The starting design is a 124-residue nanobody directed at RhaS, the L-rhamnose operon regulatory protein from Bacteroidia, possibly just one domain of it. All structures and binding outcomes described here come from computer prediction, not from experiment.

Target: MFFKKMVEVVKENINNSSFSKDDFAAAMNVSSSLLYKKVKSLTNLSPSEFIKSIRLDFSLELIQMQKYSVTEVSELSGFSSVAYFSTVFRKHYGKSPTQIF

Starting nanobody: EVQLVESGGGLVRAGGSLRLSCAASLRGFSLNSFTIGWFRQDPGKEREFVAAIHWAVSTTSYPDSVKGRFTISKDNARNAVYLQMNNLKPEDTAVYYCAVGFSFSTDPSEYDYWGQGTQVTVSS

Folding the sequences together gives this model.
Amino acid sequence: MFFKKMVEVVKENINNSSFSKDDFAAAMNVSSSLLYKKVKSLTNLSPSEFIKSIRLDFSLELIQMQKYSVTEVSELSGFSSVAYFSTVFRKHYGKSPTQIF
Amino acid sequence: EVQLVESGGGLVRAGGSLRLSCAASLRGFSLNSFTIGWFRQDPGKEREFVAAIHWAVSTTSYPDSVKGRFTISKDNARNAVYLQMNNLKPEDTAVYYCAVGFSFSTDPSEYDYWGQGTQVTVSS
Repeated sequence: MFFKKMVEVVKENINNSSFSKDDFAAAMNVSSSLLYKKVKSLTNLSPSEFIKSIRLDFSLELIQMQKYSVTEVSELSGFSSVAYFSTVFRKHYGKSPTQIF
Repeated sequence: EVQLVESGGGLVRAGGSLRLSCAASLRGFSLNSFTIGWFRQDPGKEREFVAAIHWAVSTTSYPDSVKGRFTISKDNARNAVYLQMNNLKPEDTAVYYCAVGFSFSTDPSEYDYWGQGTQVTVSS
């Protein structure tokens, strides 16, 4: 359904740090305003916040595999900077990435 | 749709204990991406943060007013969160709410789904 496709589309572009809310809307074949309304109603997040949340969930999976450095996890999850990744990760999970390793 | 049901409230004497439960029902959502929080509210006051746990990583937080007395925990099999409240004081009297949000936060505005609340009354 629409929610499952939202997750699939973001995951397909997860390592692309330039993947924007407008790219998301285009990939879903809807206008940016319709995407906002649907994502907000389904998740209570903006499209940009939703992309970030999927990236964070993926980064946790990578950390739990115990195969990657924090820098590698940041890059594979589509974050352009390790510092930014660490900040948003801590806000979401309450711990920094290194505190989970 | 998220549904949250609190239970376990009641009347207890000061120094006593209660265990609150929050049963979560998610449609189309995984609890692994969420934080469960407990908040309490006196009539006419703002909701006060009591405890939070992030489901995926078990991060917890408590304000100083309850630290060492209250413990939040989770049960994956039952999709439930518990608040163990020990050494209760009359100041702990309030309606207690569980809530769900995406980010780990002590701010009630970050929580999108709320239970109905359960009354806890601590007599002197």

Residues are numbered sequentially along each chain, without an antibody numbering scheme. The nanobody meets the target with all three CDR loops. In CDR1, F29 rests against target F3 and T43, and S33 hydrogen-bonds to target D57. In CDR2, H54 lies against target H92 and Y93, V57 meets target L60, Y93 and I100, and T59 bonds to the backbone of target Y93. In CDR3, F102 touches target L45, F104 pairs its backbone with that of target K91 and H92, and D112 hydrogen-bonds to target N44.

Every mutation is in the nanobody, and each mutant is compared with the baseline, the best design so far.

What does D112L do in CDR3?

Prediction: Binding is reduced, and the baseline stays. Aspartate hydrogen-bonds to N44 in a target loop, whereas the leucine mutant cannot be placed reliably on the target. A nonpolar side chain probably suits this polar spot poorly, though its contacts are unknown.

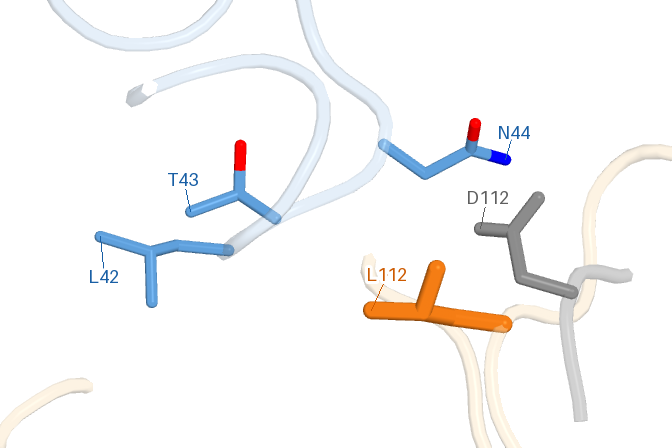
D112L near target L42, T43 and N44, with the old side chain gray, the new one orange and target residues blue. Only one of the repeated predictions is pictured each time, with dashes for its possible hydrogen bonds; the text counts only contacts that most of the models share.

How does H54N in CDR2 fare?

Prediction: It comes out far ahead and becomes the baseline. Histidine only leans on target H92 and Y93. Asparagine keeps the Y93 contact and hydrogen-bonds to the H92 backbone, which suggests that its compact amide fits better. Elsewhere, nanobody V2 and F34 reach target N44, and F29 reaches target L45. The hydrogen bonds from nanobody S33 and D112 disappear, so neither seems essential.

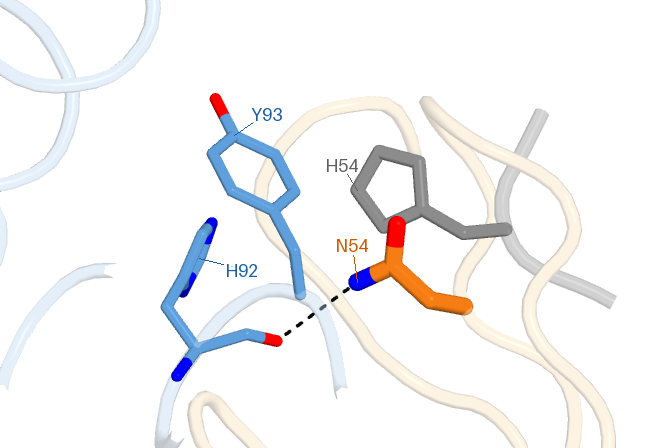
H54N beside target H92 and Y93.

What happens when CDR3 takes both F104W and Y113L?

Prediction: The effect is negative, and neither is kept. Like phenylalanine, tryptophan bonds through its backbone to target K91 and lies against target Y93 and G94. Leucine, however, only grazes target N44, where tyrosine had both packing and a backbone hydrogen bond. Nanobody F34 also leaves that residue. A weaker hold on N44 is a plausible cause, but the two mutations cannot be judged separately.

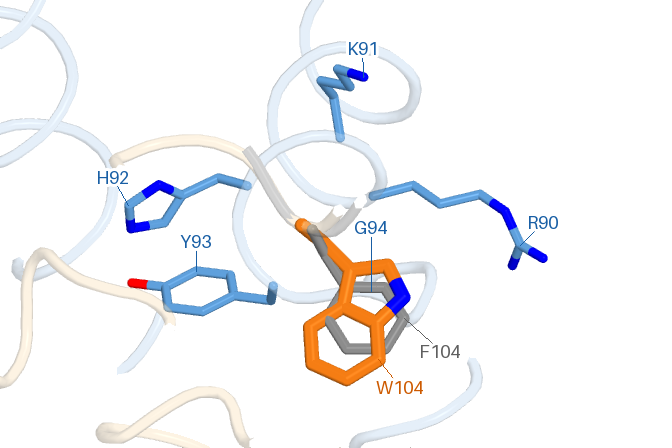
F104W with target R90, K91, H92, Y93 and G94.

What about N54R in CDR2?

Prediction: This strongly destabilizes the complex, so N54 stays. Asparagine bonds to the backbone of target H92 and touches target Y93, while the arginine mutant has no dependable docked position. A long, charged side chain may not fit where a short amide does.

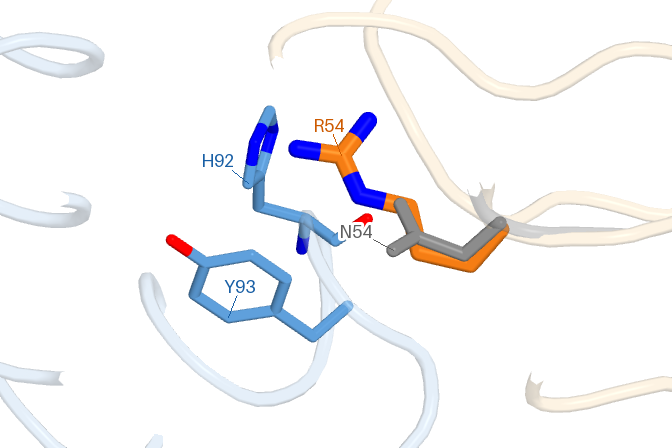
N54R, laid onto the earlier design's pose, with target H92 and Y93.

How does the CDR3 mutation F104L compare?

Prediction: Binding is greatly reduced, and the mutation is dropped. Phenylalanine lies against target Y93 and G94, with its backbone bonded to target K91. With leucine, the placement of the nanobody becomes uncertain. Hydrophobicity alone seems insufficient here, perhaps because a branched side chain cannot replace a flat ring.

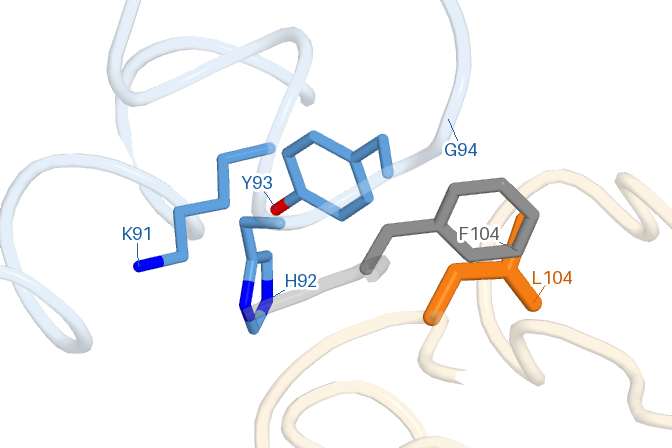
F104L next to target K91, H92, Y93 and G94.

And F104Y, at the same position?

Prediction: It falls far behind, leaving F104 in place. Tyrosine keeps the phenylalanine's contacts and adds a backbone bond to target H92, so the local picture does not explain the result. Farther away, nanobody F29 loses target F3, and nanobody F34 loses target N44 and L45. The extra hydroxyl may alter how the whole nanobody sits.

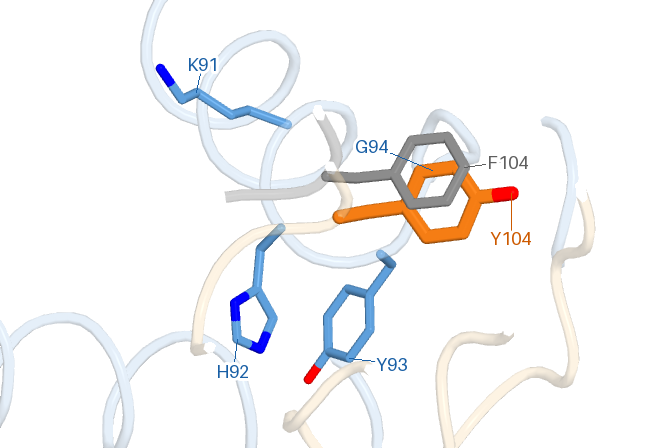
F104Y alongside target K91, H92, Y93 and G94.

What follows from T59S in CDR2 together with F102N in CDR3?

Prediction: The pair is very harmful and is discarded. Serine preserves threonine's bond to the target Y93 backbone and its contact with target G94 and K95. The F102 ring spans target L45, E49, K52, S53 and H92, but asparagine retains only L45 and the backbone bond to H92, and the nanobody shifts. Loss of the ring is the likelier cause, although this mutant does not isolate it.

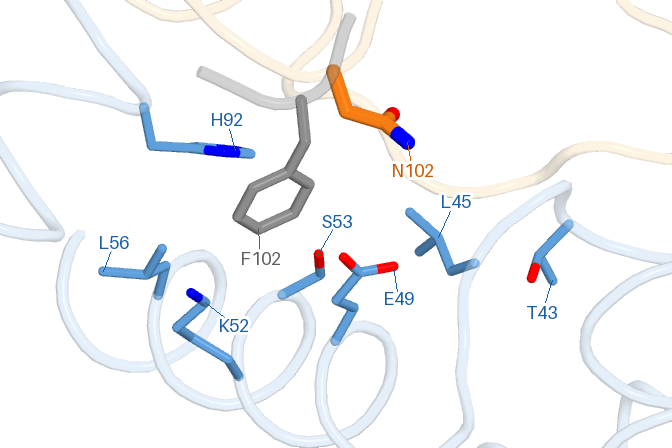
F102N among target T43, L45, E49, K52, S53, L56 and H92.

What do G28M and F29L do together in CDR1?

Prediction: Binding is improved, and both enter the baseline. Glycine hardly reaches target L42. Methionine nestles against target F3 and L42, and its backbone bonds to that of L42. Leucine keeps phenylalanine's contacts with target F3, T43 and L45. Nanobody R27 also gains L42 and a bond to the target S41 backbone, while nanobody F34 loses target N44. Better coverage of this hydrophobic patch probably helps, but the credit belongs to the pair.

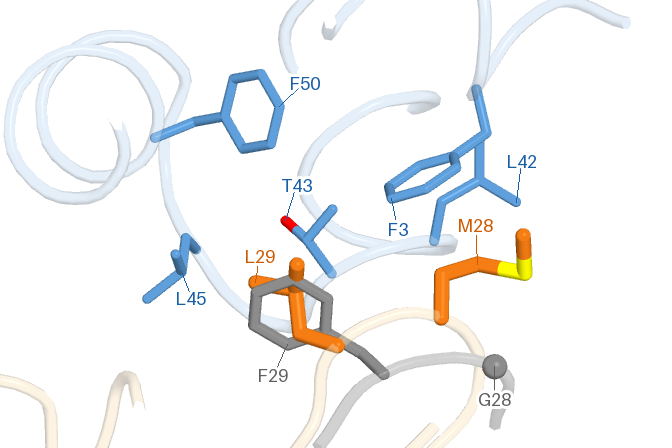
G28M and F29L with target F3, L42, T43, L45 and F50.

How does F102L fare in CDR3?

Prediction: The effect is strongly negative, so F102 stays. Leucine retains target L45 and E49 and the backbone bond to H92, but gives up the ring's packing against target K52, S53 and H92. CDR1 loosens too, with nanobody L29 leaving target F3. The site appears to need a broader surface than leucine offers.

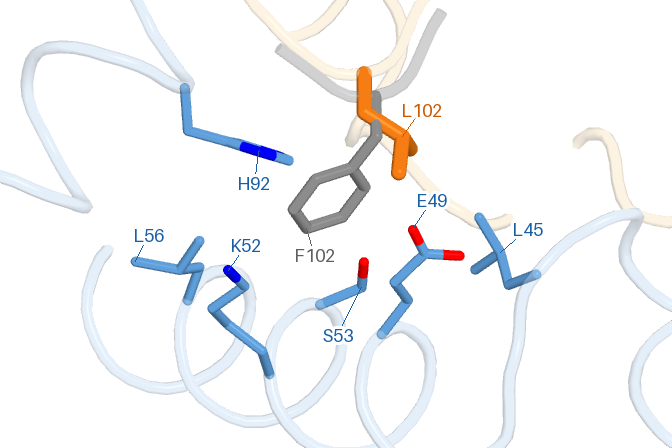
F102L among target L45, E49, K52, S53, L56 and H92.

What is the effect of S103D, the next residue along CDR3?

Prediction: It destabilizes the complex and is not kept. Serine simply touches target K91, whereas aspartate forms a salt bridge with it and a hydrogen bond to target H92. Meanwhile, nanobody R27 loses its bonds to target S41, and nanobody V2 loses target N44. Those losses, or the cost of stripping water from a charge, may outweigh the attractive local pairing.

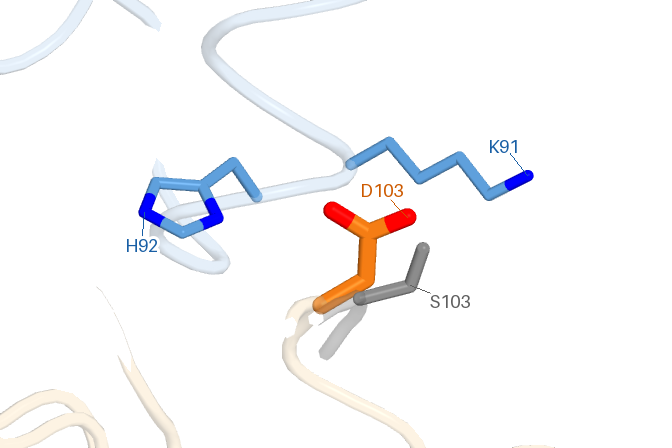
S103D beside target K91 and H92.

What does F102R bring to CDR3?

Prediction: Binding is sharply reduced, and the baseline stands. Arginine keeps target L45 and the backbone bond to H92, and finds a new hydrogen bond to the target T43 backbone. It loses the ring's packing against target E49, K52, S53 and H92, and forms no salt bridge with E49. A flexible, charged chain seems a poor substitute for that packing.

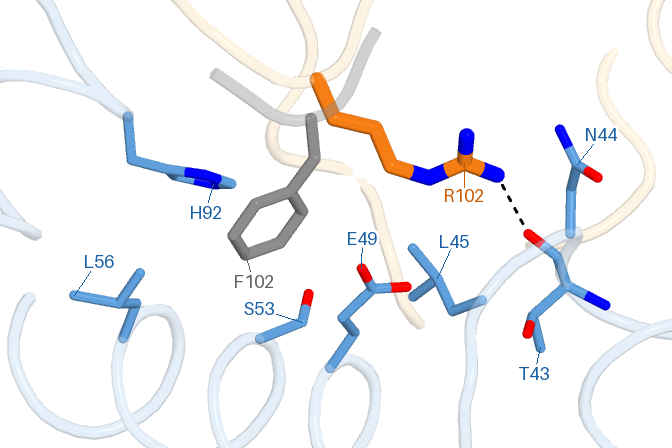
F102R with target T43, N44, L45, E49, S53, L56 and H92.

How does F34Q in CDR1 combine with F102N in CDR3?

Prediction: This mutant comes out far behind, and neither mutation is carried forward. Both phenylalanines touch target L45. Glutamine makes no lasting target contact, and asparagine again keeps only L45 and the backbone bond to target H92. Replacing two rings with amides probably removes too much nonpolar surface, though the share due to F34Q is unknown.

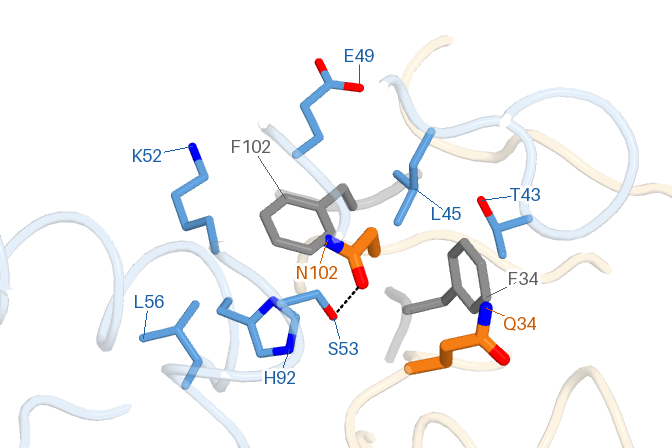
F34Q and F102N near target T43, L45, E49, K52, S53, L56 and H92.

What about L29V in CDR1 with F102Y in CDR3?

Prediction: The combination is strongly destabilizing and is set aside. The shorter valine still touches target F3 but no longer reaches target T43 or L45. Tyrosine keeps target L45 and H92 yet loses E49, K52 and S53, perhaps because its hydroxyl moves the ring. Both positions lose contacts, so either could be responsible.

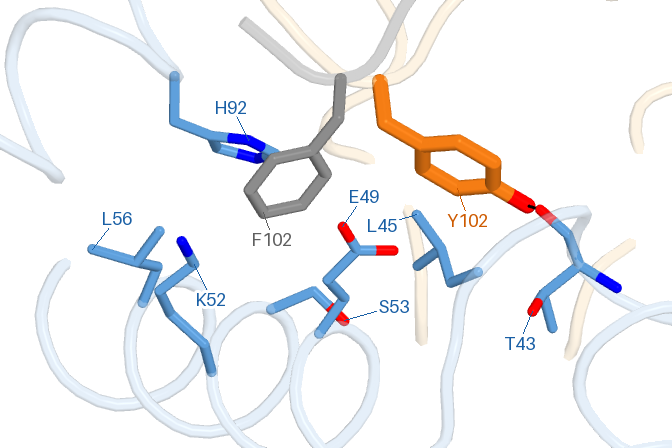
F102Y among target T43, L45, E49, K52, S53, L56 and H92.

What does S33H do in CDR1?

Prediction: The mutation is helpful and joins the baseline. Serine only brushes target S53 and H92. Histidine hydrogen-bonds to S53 and rests against target D57, so a larger polar side chain appears to bridge the gap to this helix. The gain comes even though nanobody Y113 loses its bond to the target N44 backbone.

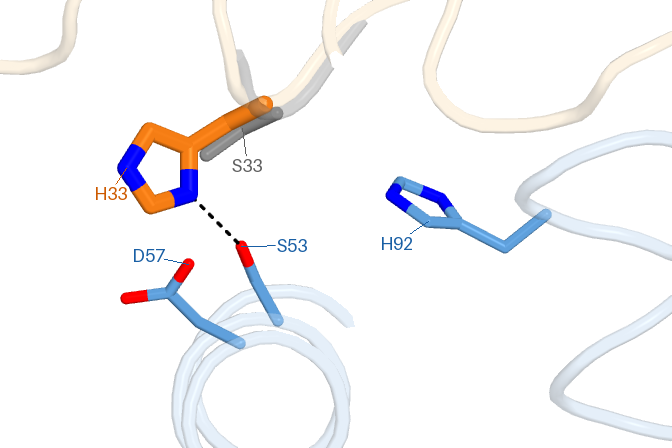
S33H with target S53, D57 and H92.

What happens with M28G, which restores the original CDR1 glycine?

Prediction: The effect is negative, so methionine stays. Its packing against target F3 and L42 dwindles to a faint touch, and the backbone bond to L42 goes. Nanobody R27 also lets go of target S41 and L42. This isolates M28 as a contributor, probably through both its own packing and its support of the loop. The separate value of F29L remains untested.

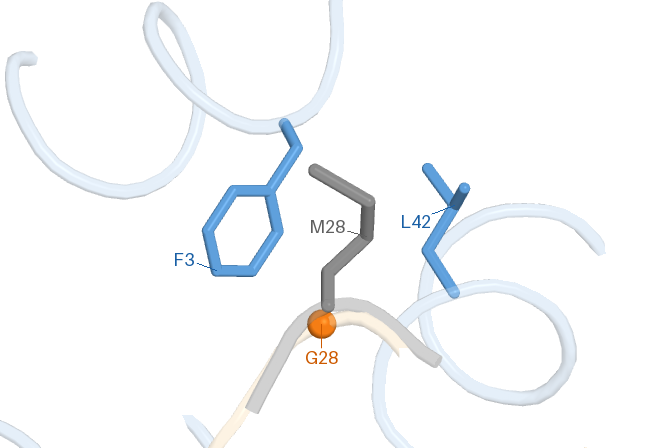
M28G next to target F3 and L42.

How does T35L in CDR1 compare?

Prediction: Binding is greatly reduced, and T35 is retained. Threonine and leucine alike make only marginal contact with target H92, so direct contacts do not explain the drop. Nanobody H33, A56 and T59 lose their packing against target D57, Y93 and G94, respectively. The bulkier leucine may disturb the arrangement of CDR1 and CDR2.

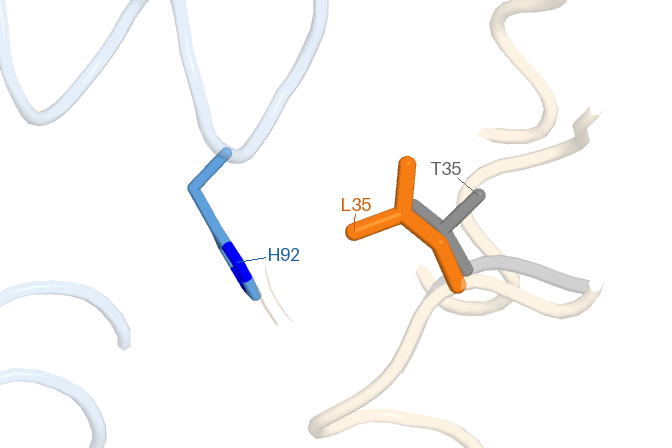
T35L near target H92.

The best design overall carries G28M, F29L, S33H and H54N. It comes out far ahead of the start in the prediction, with a confidently modelled interface.

Final nanobody: EVQLVESGGGLVRAGGSLRLSCAASLRMLSLNHFTIGWFRQDPGKEREFVAAINWAVSTTSYPDSVKGRFTISKDNARNAVYLQMNNLKPEDTAVYYCAVGFSFSTDPSEYDYWGQGTQVTVSS

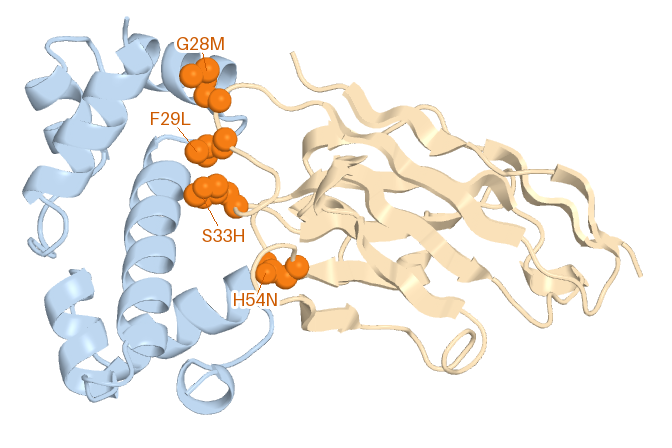
The whole final complex, with the target pale blue, the nanobody pale orange and side chains that differ from the start as orange spheres.

For this target, the predictions favor hydrophobic cover over target F3, L42 and L45, supplied by nanobody M28 and L29, with F34 alongside. They favor phenylalanine at nanobody 102, spanning target L45, H92 and the helix from E49 to S53, and at 104, against target Y93 and G94. Every mutant that replaces either ring falls behind.

Polar side chains do best where their size suits the partner: nanobody N54 at the target H92 backbone, and H33 at target S53. Nanobody T59 and the F104 backbone also bond along the target's K91 to Y93 backbone, while nanobody V57 covers target L60, Y93 and I100. Aspartate is preferred to leucine at nanobody 112, where it ends up in a salt bridge with target K40, despite the like charge of target E49 nearby.

The predictions argue against arginine at nanobody 54 or 102, aspartate at 103, glycine at 28 and leucine at 35. They favor keeping all three loops seated together over gaining a local hydrogen bond or salt bridge while contacts elsewhere slip away.